# Engineering a minibinder against a Pontibacter response regulator

Target sequence: MTKVLLVDDFAVVREGLKRLLSGETGIEVVAETGVGGDVLRMVEKHKIDLIILDINLPGKSGVDVLQEVKKYFPKVVVLVLSMHADKNYAVRTLKLGASAYLRKDAAPEEILRAIRRVLAGGKYITPELAEFLADFLTEGDLREGKHNLLSNREFEVMRKLAAGLTLSHLAREMSISVSTATTYKNRIYRKMGFASSTDLIRYCLAHNLVD

Starting binder: MSEEEFEKAKKRYKKLVKQLKKGGGVLSKKPMDILIELFFAIQEYMYEQEEKKKKKKKKKKGGNNR

Structure prediction before any mutation:
Amino acid sequence: MTKVLLVDDFAVVREGLKRLLSGETGIEVVAETGVGGDVLRMVEKHKIDLIILDINLPGKSGVDVLQEVKKYFPKVVVLVLSMHADKNYAVRTLKLGASAYLRKDAAPEEILRAIRRVLAGGKYITPELAEFLADFLTEGDLREGKHNLLSNREFEVMRKLAAGLTLSHLAREMSISVSTATTYKNRIYRKMGFASSTDLIRYCLAHNLVD
Amino acid sequence: MSEEEFEKAKKRYKKLVKQLKKGGGVLSKKPMDILIELFFAIQEYMYEQEEKKKKKKKKKKGGNNR
């Protein structure tokens, strides 16, 4: 019996997913939350095998939840749902450890197919993302995916800065010094070619990197 | 990476993409992880080459203004 945790701040989404999964033998939704901060505790308490994670959580970022789950519970499979269709962001979440990245408006059949695939030990790539990866070498715009130059830590810092966190606040959240956070910020600006925080915010909004 | 390594990376990337398309968007975990890593590594090399071109143009402009 595969034990599922639903993480989404919209109750209607959670109810729809519960209804979808109720028809599936061998899969049971055993817990749900709208709060990212609860996830690690619930994974341990309920012995979760699969998380269906809304990457667009308010407060604690869904990306932060993903990274923490993979750090402390690496065997737990994470399937990401997102309101956004940025394919570079999708590939980044897969690099961070997600087993699938789907739009929230995906057909129920695609969601079930993805769940079965990731439980079998693979990663699920949507047809749209597969086409993007196939076309990358011939049609890719280097400026569209410039944030791919960032390390995982630099990427995390950029998203937190774009969300309005101060260096001291994001340093505390990431358990690093303010000096280290400043170093990450300087690397981001250099790698991305940002001249100001306005440039950073505009870039992140244009590429759907802020919730 | 070297230019030779880059050409090999592109060749391997294309092979994995061909397999991905044949499998209907499905690869086993290891090949999929390799594909994702190649995606980022190839982009990094291409950006580095673009930055080298910008530095050459800037250096020539500054050095040739006299």

The target was a response regulator transcription factor from Pontibacter, and the binder was a 66-residue miniprotein with two helices and a short strand between them. The site took in the target's helical residues around V91–K95 and A130–L137, a strand around K123, and the stretch from L142 to L149. All structures and binding outcomes described here were estimated by computation, and none was measured.

Each mutant was compared with the parent sequence, meaning the best design up to that point. Residues belong to the binder unless assigned to the target.

## 1. F40Y and Q43L

In the second helix, F40 lay against target V91, R92, K95 and N148, while Q43 touched target F136 and hydrogen-bonded to target N148. Bearing both substitutions, the binder was predicted to bind with about unchanged strength, and the parent was kept. Y40 retained the contacts except target R92. L43 met target F136 and L149, perhaps offsetting the lost hydrogen bond with nonpolar contact.

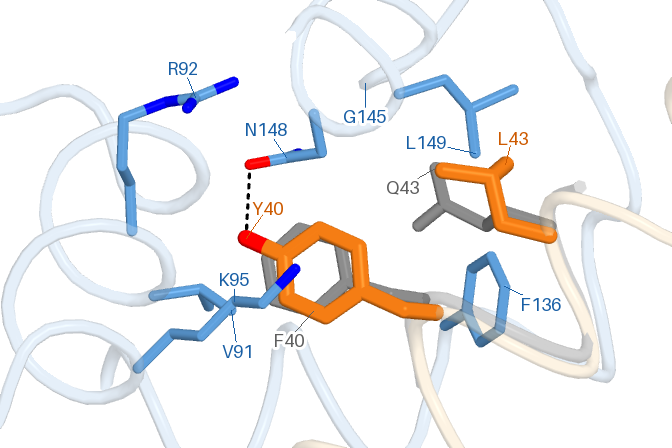
F40Y and Q43L near target V91, K95, F136 and N148, with old side chains in gray, new ones in orange and target residues in blue. In every panel, a dashed line is a polar contact in that particular model; the discussion ignores those that don't recur across predictions.

## 2. Y13I, V26M and D33Y

Y13, in the first helix, contacted target L133, F136 and L137 and hydrogen-bonded to the backbone of target L133. V26, in the strand, touched target R117, and D33, in the second helix, formed a salt bridge with target K123. The substitutions greatly reduced predicted affinity and were discarded. The mutant could not be placed reliably on the target. Removing both a hydrogen-bonding ring and an ion pair may have been responsible, but the mutations were not separated.

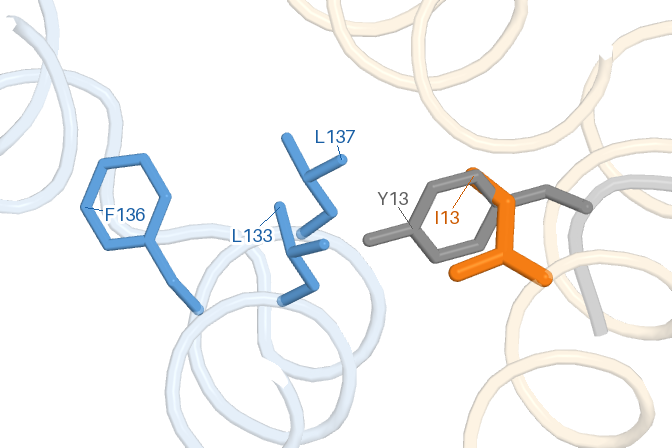
Y13I beside target L133, F136 and L137.

## 3. V26Y and M46R

V26 rested against target R117, and M46, in the second helix, against target L142. With V26Y and M46R, computed binding came out stronger, and this mutant became the parent. Y26 touched target R117 and G122 and hydrogen-bonded to the latter's backbone. R46 contacted target L137 and L142 and bonded to the backbone of target F136 and L137. Both side chains could donate hydrogen bonds where their predecessors could not, so either may have helped.

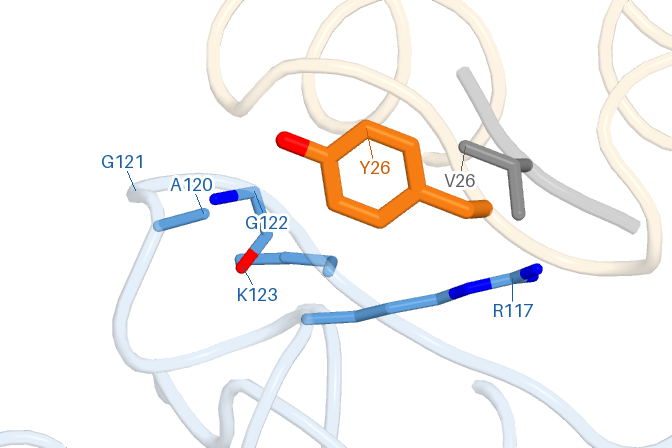
V26Y beside target R117, G122 and K123.

## 4. K21F

K21, in the first helix, formed a salt bridge with target E131. Bearing K21F, the binder was expected to bind less strongly, so lysine was retained. The ring lay against target A130 and A134, and Q43 lost a hydrogen bond to the backbone of target G145. Contact with small alanines was apparently a poor exchange for the ion pair.

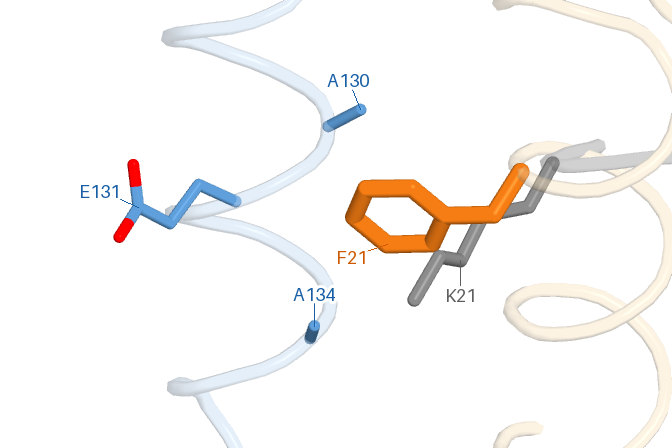
K21F beside target A130, E131 and A134.

## 5. K10R and M32R

K10, in the first helix, touched target L137, and M32, in the second, touched target K123. The substitutions reduced modelled affinity and were dropped. R10 kept the same partner, but R32 placed a positive charge beside target K123. The D33 salt bridge to that lysine disappeared, as did the Y26 hydrogen bond. Repulsion was a plausible cause, although M32R was not tested alone.

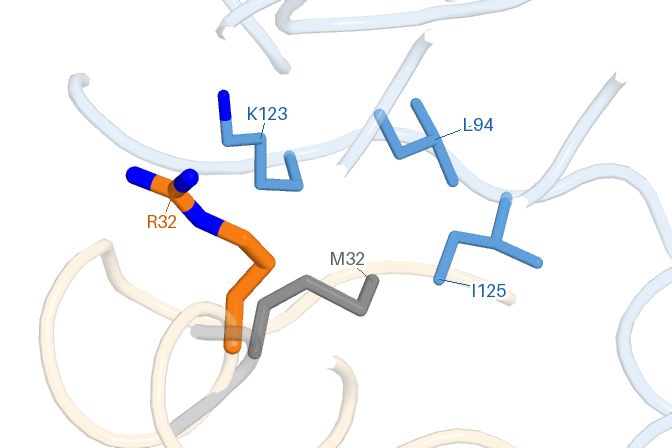
M32R beside target L94, K123 and I125.

## 6. Q43F

Q43 touched target F136 and hydrogen-bonded to target N148 and the backbone of target G145. With Q43F, predicted binding came out stronger, and the mutation entered the parent sequence. The ring contacted target F136, L142, G145, K146, N148 and L149. Elsewhere, E37 gained a salt bridge with target K95, while R46 met target F136 and lost its bond to target L137. Filling this partly hydrophobic pocket probably outweighed the lost hydrogen bonds. The smaller leucine in mutant 1 had reached less of it.

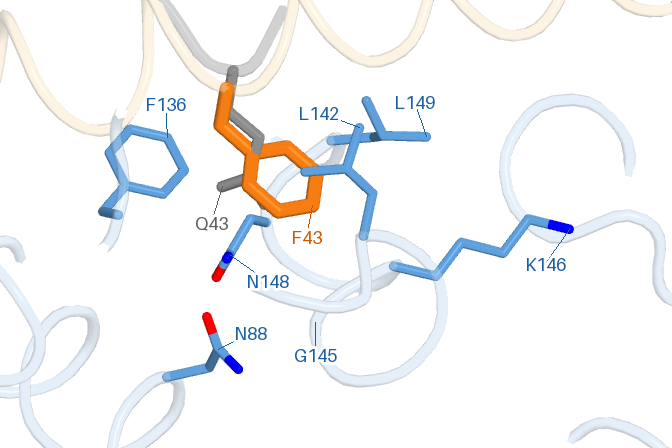
Q43F among target F136, L142, G145, K146, N148 and L149.

## 7. G23Q

G23, at the end of the first helix, hydrogen-bonded through its backbone to target R117. Bearing G23Q, the binder had about the same predicted affinity, and the parent stood. Glutamine only grazed target R117, suggesting that a side chain here had little to engage.

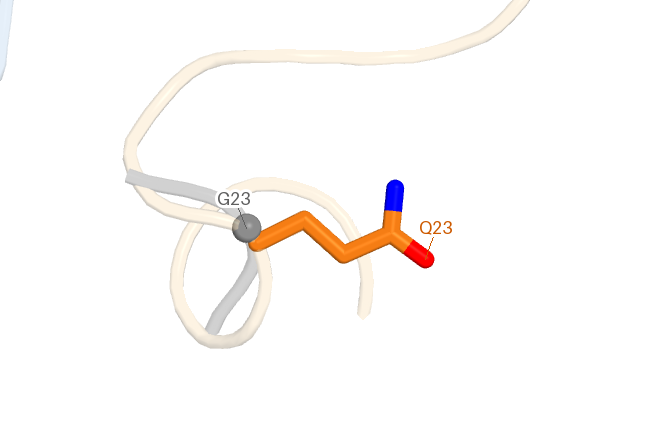
G23Q, with no target residue close enough to be drawn.

## 8. Y47E

Y47, in the second helix, lay against target L142, K146 and L149. The Y47E substitution was essentially neutral with respect to computed affinity and was not adopted. Glutamate kept only the contact with target L149. The ring's other contacts therefore seemed dispensable in this parent.

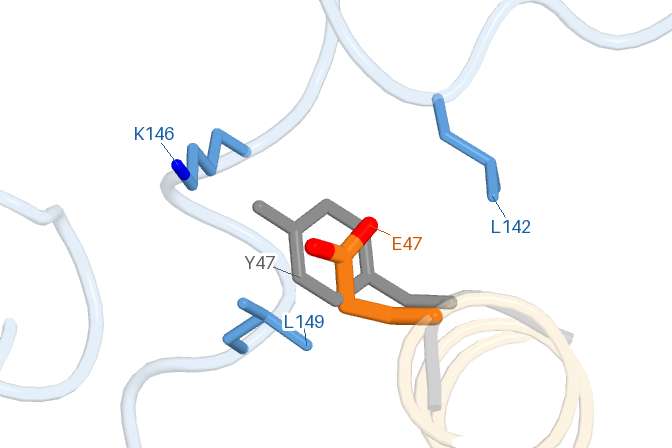
Y47E beside target L142, K146 and L149.

## 9. I42N

I42, in the second helix, contacted target F136 and L137. With I42N, modelled binding came out about equal to that of the parent, which was kept. Asparagine still touched target L137. Y13 lost contact with target F136 and G23 lost its hydrogen bond, but R46 reached target L137 and E50 reached target L142. These gains may have balanced the losses.

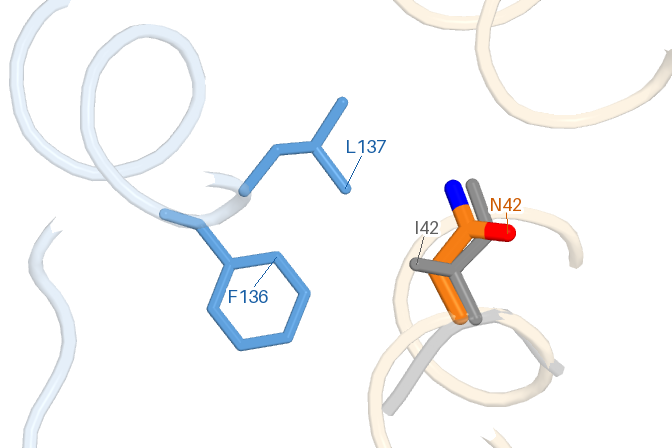
I42N beside target F136 and L137.

## 10. I36L

I36, in the second helix, sat against target V91, L94 and K95. Bearing I36L, the binder was predicted to bind about as strongly as before, and isoleucine stayed. Leucine exchanged target V91 for target K123 and kept the other partners. A hydrophobic side chain of the same size evidently served equally well.

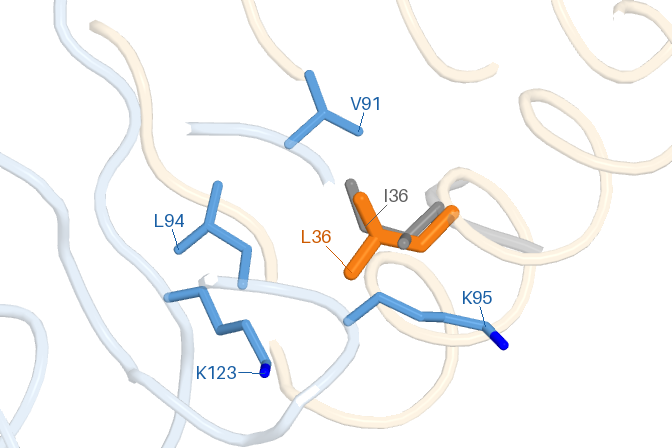
I36L among target V91, L94, K95 and K123.

## 11. F39I

F39, in the second helix, nestled among target V91, F132, L133 and F136. The F39I substitution sharply reduced predicted affinity and was rejected. Isoleucine reached only target L133. The first helix also gained contacts with target A134 and E131, but Y13, K14 and V17 lost theirs with target F136, L137 and L133, respectively. The shorter, branched side chain probably could not fill the pocket or support its neighbours.

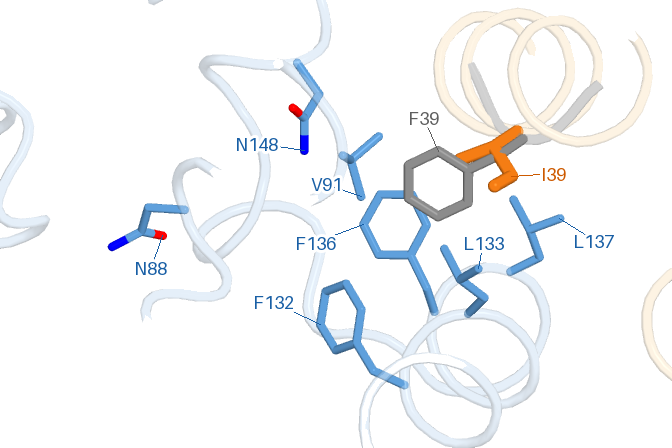
F39I among target V91, F132, L133 and F136.

## 12. E37I and F40Y

E37, in the second helix, formed a salt bridge with target K95, while F40 contacted that lysine and target V91, R92 and N148. With E37I and F40Y, computed binding came out far weaker, and the parent was retained. No dependable binding arrangement emerged. Because F40Y had been tolerated in mutant 1, suspicion fell on the loss of glutamate, although the different backgrounds left this uncertain.

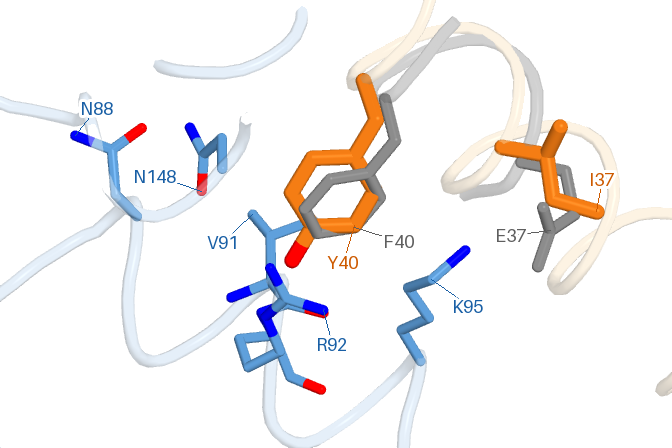
F40Y and E37I near target V91, R92, K95 and N148, with the mutant laid onto the parent's pose.

## 13. F43Q and E44Q

F43 occupied the pocket between target F136 and L149, and its neighbour E44 touched target L149. Bearing F43Q and E44Q, the binder was expected to bind less strongly, and neither was kept. Q43 recovered its hydrogen bonds but lacked the ring's contacts with target L142, K146 and L149, while Q44 scarcely reached target L149. The E37 salt bridge also vanished. The result agreed with mutant 6, though E44Q may have contributed.

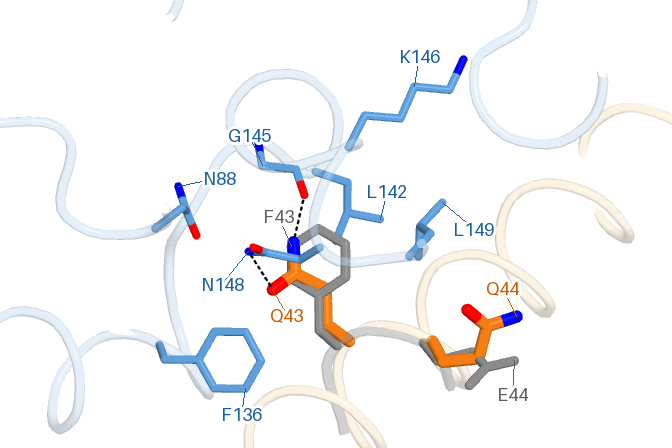
F43Q and E44Q near target F136, L142, N148 and L149.

## 14. F39A

The parent's F39 contacted target V91, F132, L133 and F136. The F39A substitution greatly reduced modelled affinity and was discarded. Alanine touched only target L137. Y13 and I42 lost target F136, and V17 lost target L133, while R46 made new contacts around target L137–G140. As with isoleucine, an underfilled pocket seemed to unsettle the surrounding interface.

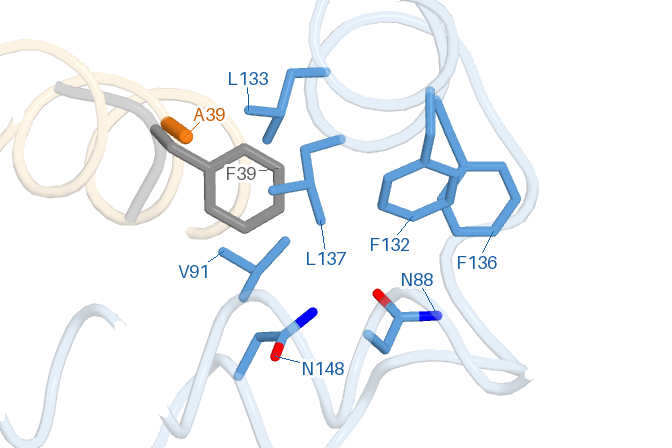
F39A among target V91, F132, L133 and F136.

## 15. L20R

L20, in the first helix, rested against target I125 and A130. With L20R, predicted binding came out weaker, so leucine remained. Arginine touched target I125 and hydrogen-bonded to its backbone but lost target A130. The K21 salt bridge, the G23 hydrogen bond and the V17 contact with target L133 also disappeared. A long, charged side chain probably fitted this nonpolar spot poorly.

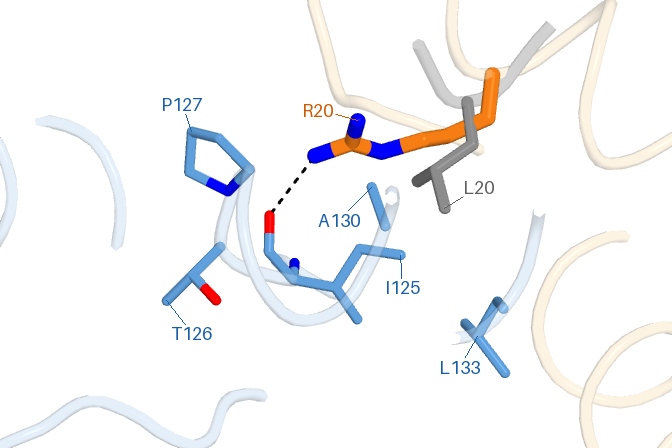
L20R beside target I125, A130 and L133.

## 16. K29T, K60R and N65L

K29, at the start of the second helix, only brushed target G121 and G122, while K60 and N65, near the C-terminus, had no persistent target contact. Bearing all three substitutions, the binder was predicted to bind more strongly and became the parent. T29 hydrogen-bonded to the backbone of target G121, whereas R60 and L65 still made no lasting contact. The short hydroxyl-bearing side chain offered the most visible explanation, but its effect was not isolated.

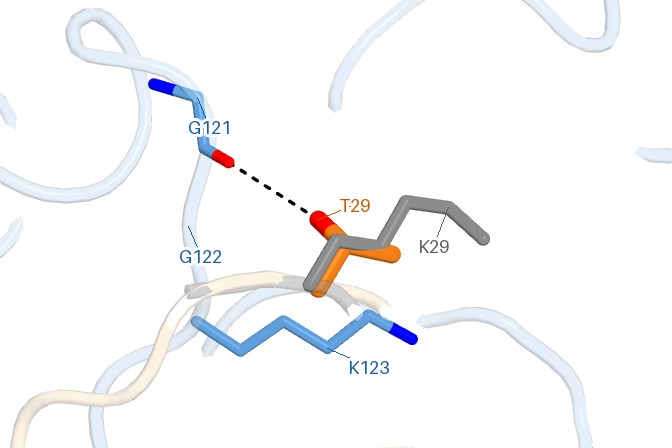
K29T beside target G121, G122 and K123.

## 17. L35F and R46W

In the second helix, L35 lightly touched target L133, while R46 contacted target F136 and L142 and hydrogen-bonded to the backbone of target F136 and E139. The substitutions severely reduced computed affinity and were rejected. F35 settled against target L133, and W46 kept only target L142. Despite new contacts from K21 and Y26, K10 lost target L137, and Y13 lost its packing against target L133 and F136. Crowding by the rings or loss of arginine's hydrogen bonds could have been responsible.

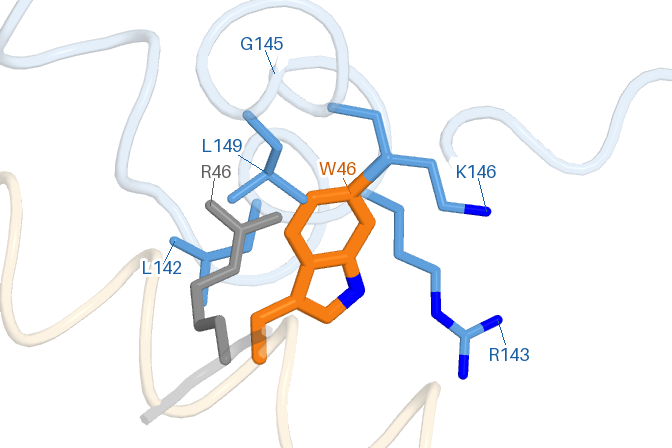
R46W near target L142, K146 and L149, with the parent binder laid onto the mutant's pose.

## The resulting design

The best design was mutant 16, which carried V26Y, K29T, Q43F, M46R, K60R and N65L. Its predicted binding was far stronger than that of the starting binder, and its interface was modelled with confidence.

Final sequence: MSEEEFEKAKKRYKKLVKQLKKGGGYLSTKPMDILIELFFAIFEYRYEQEEKKKKKKKKRKGGNLR

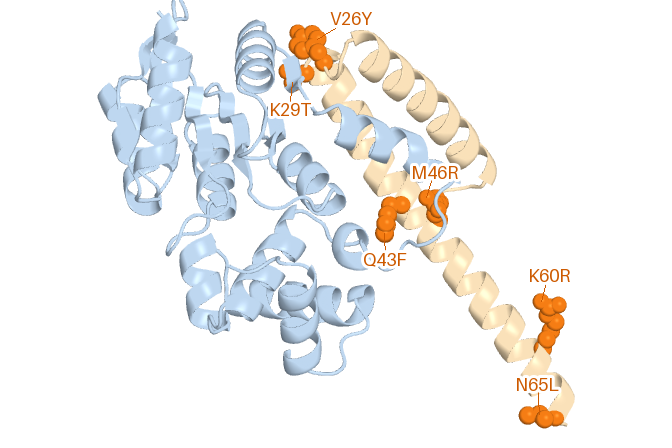
The final complex, with the target in pale blue, the binder in pale orange and side chains differing from the start as orange spheres.

## What the predictions favored

The predictions favored aromatic rings at binder position 39, against target V91, F132, L133 and F136, and at position 43, between target F136 and L149. Single mutations supported both choices, as they did leucine at 20 against target I125 and A130, and lysine at 21 opposite target E131.

Combined mutations gave less certain support for Y13 against target L133–L137, for acidic D33 and E37 opposite target K123 and K95, and for Y26, T29 and R46 as side chains able to hydrogen-bond to the target backbone. Positions 23, 36, 42 and 47 tolerated the replacements tried.

The predictions argued against shrinking F39, putting arginine at 20 or giving up the K21 salt bridge. More tentatively, they disfavored positive charge beside target K123 and the pairing of bulky rings at 35 and 46.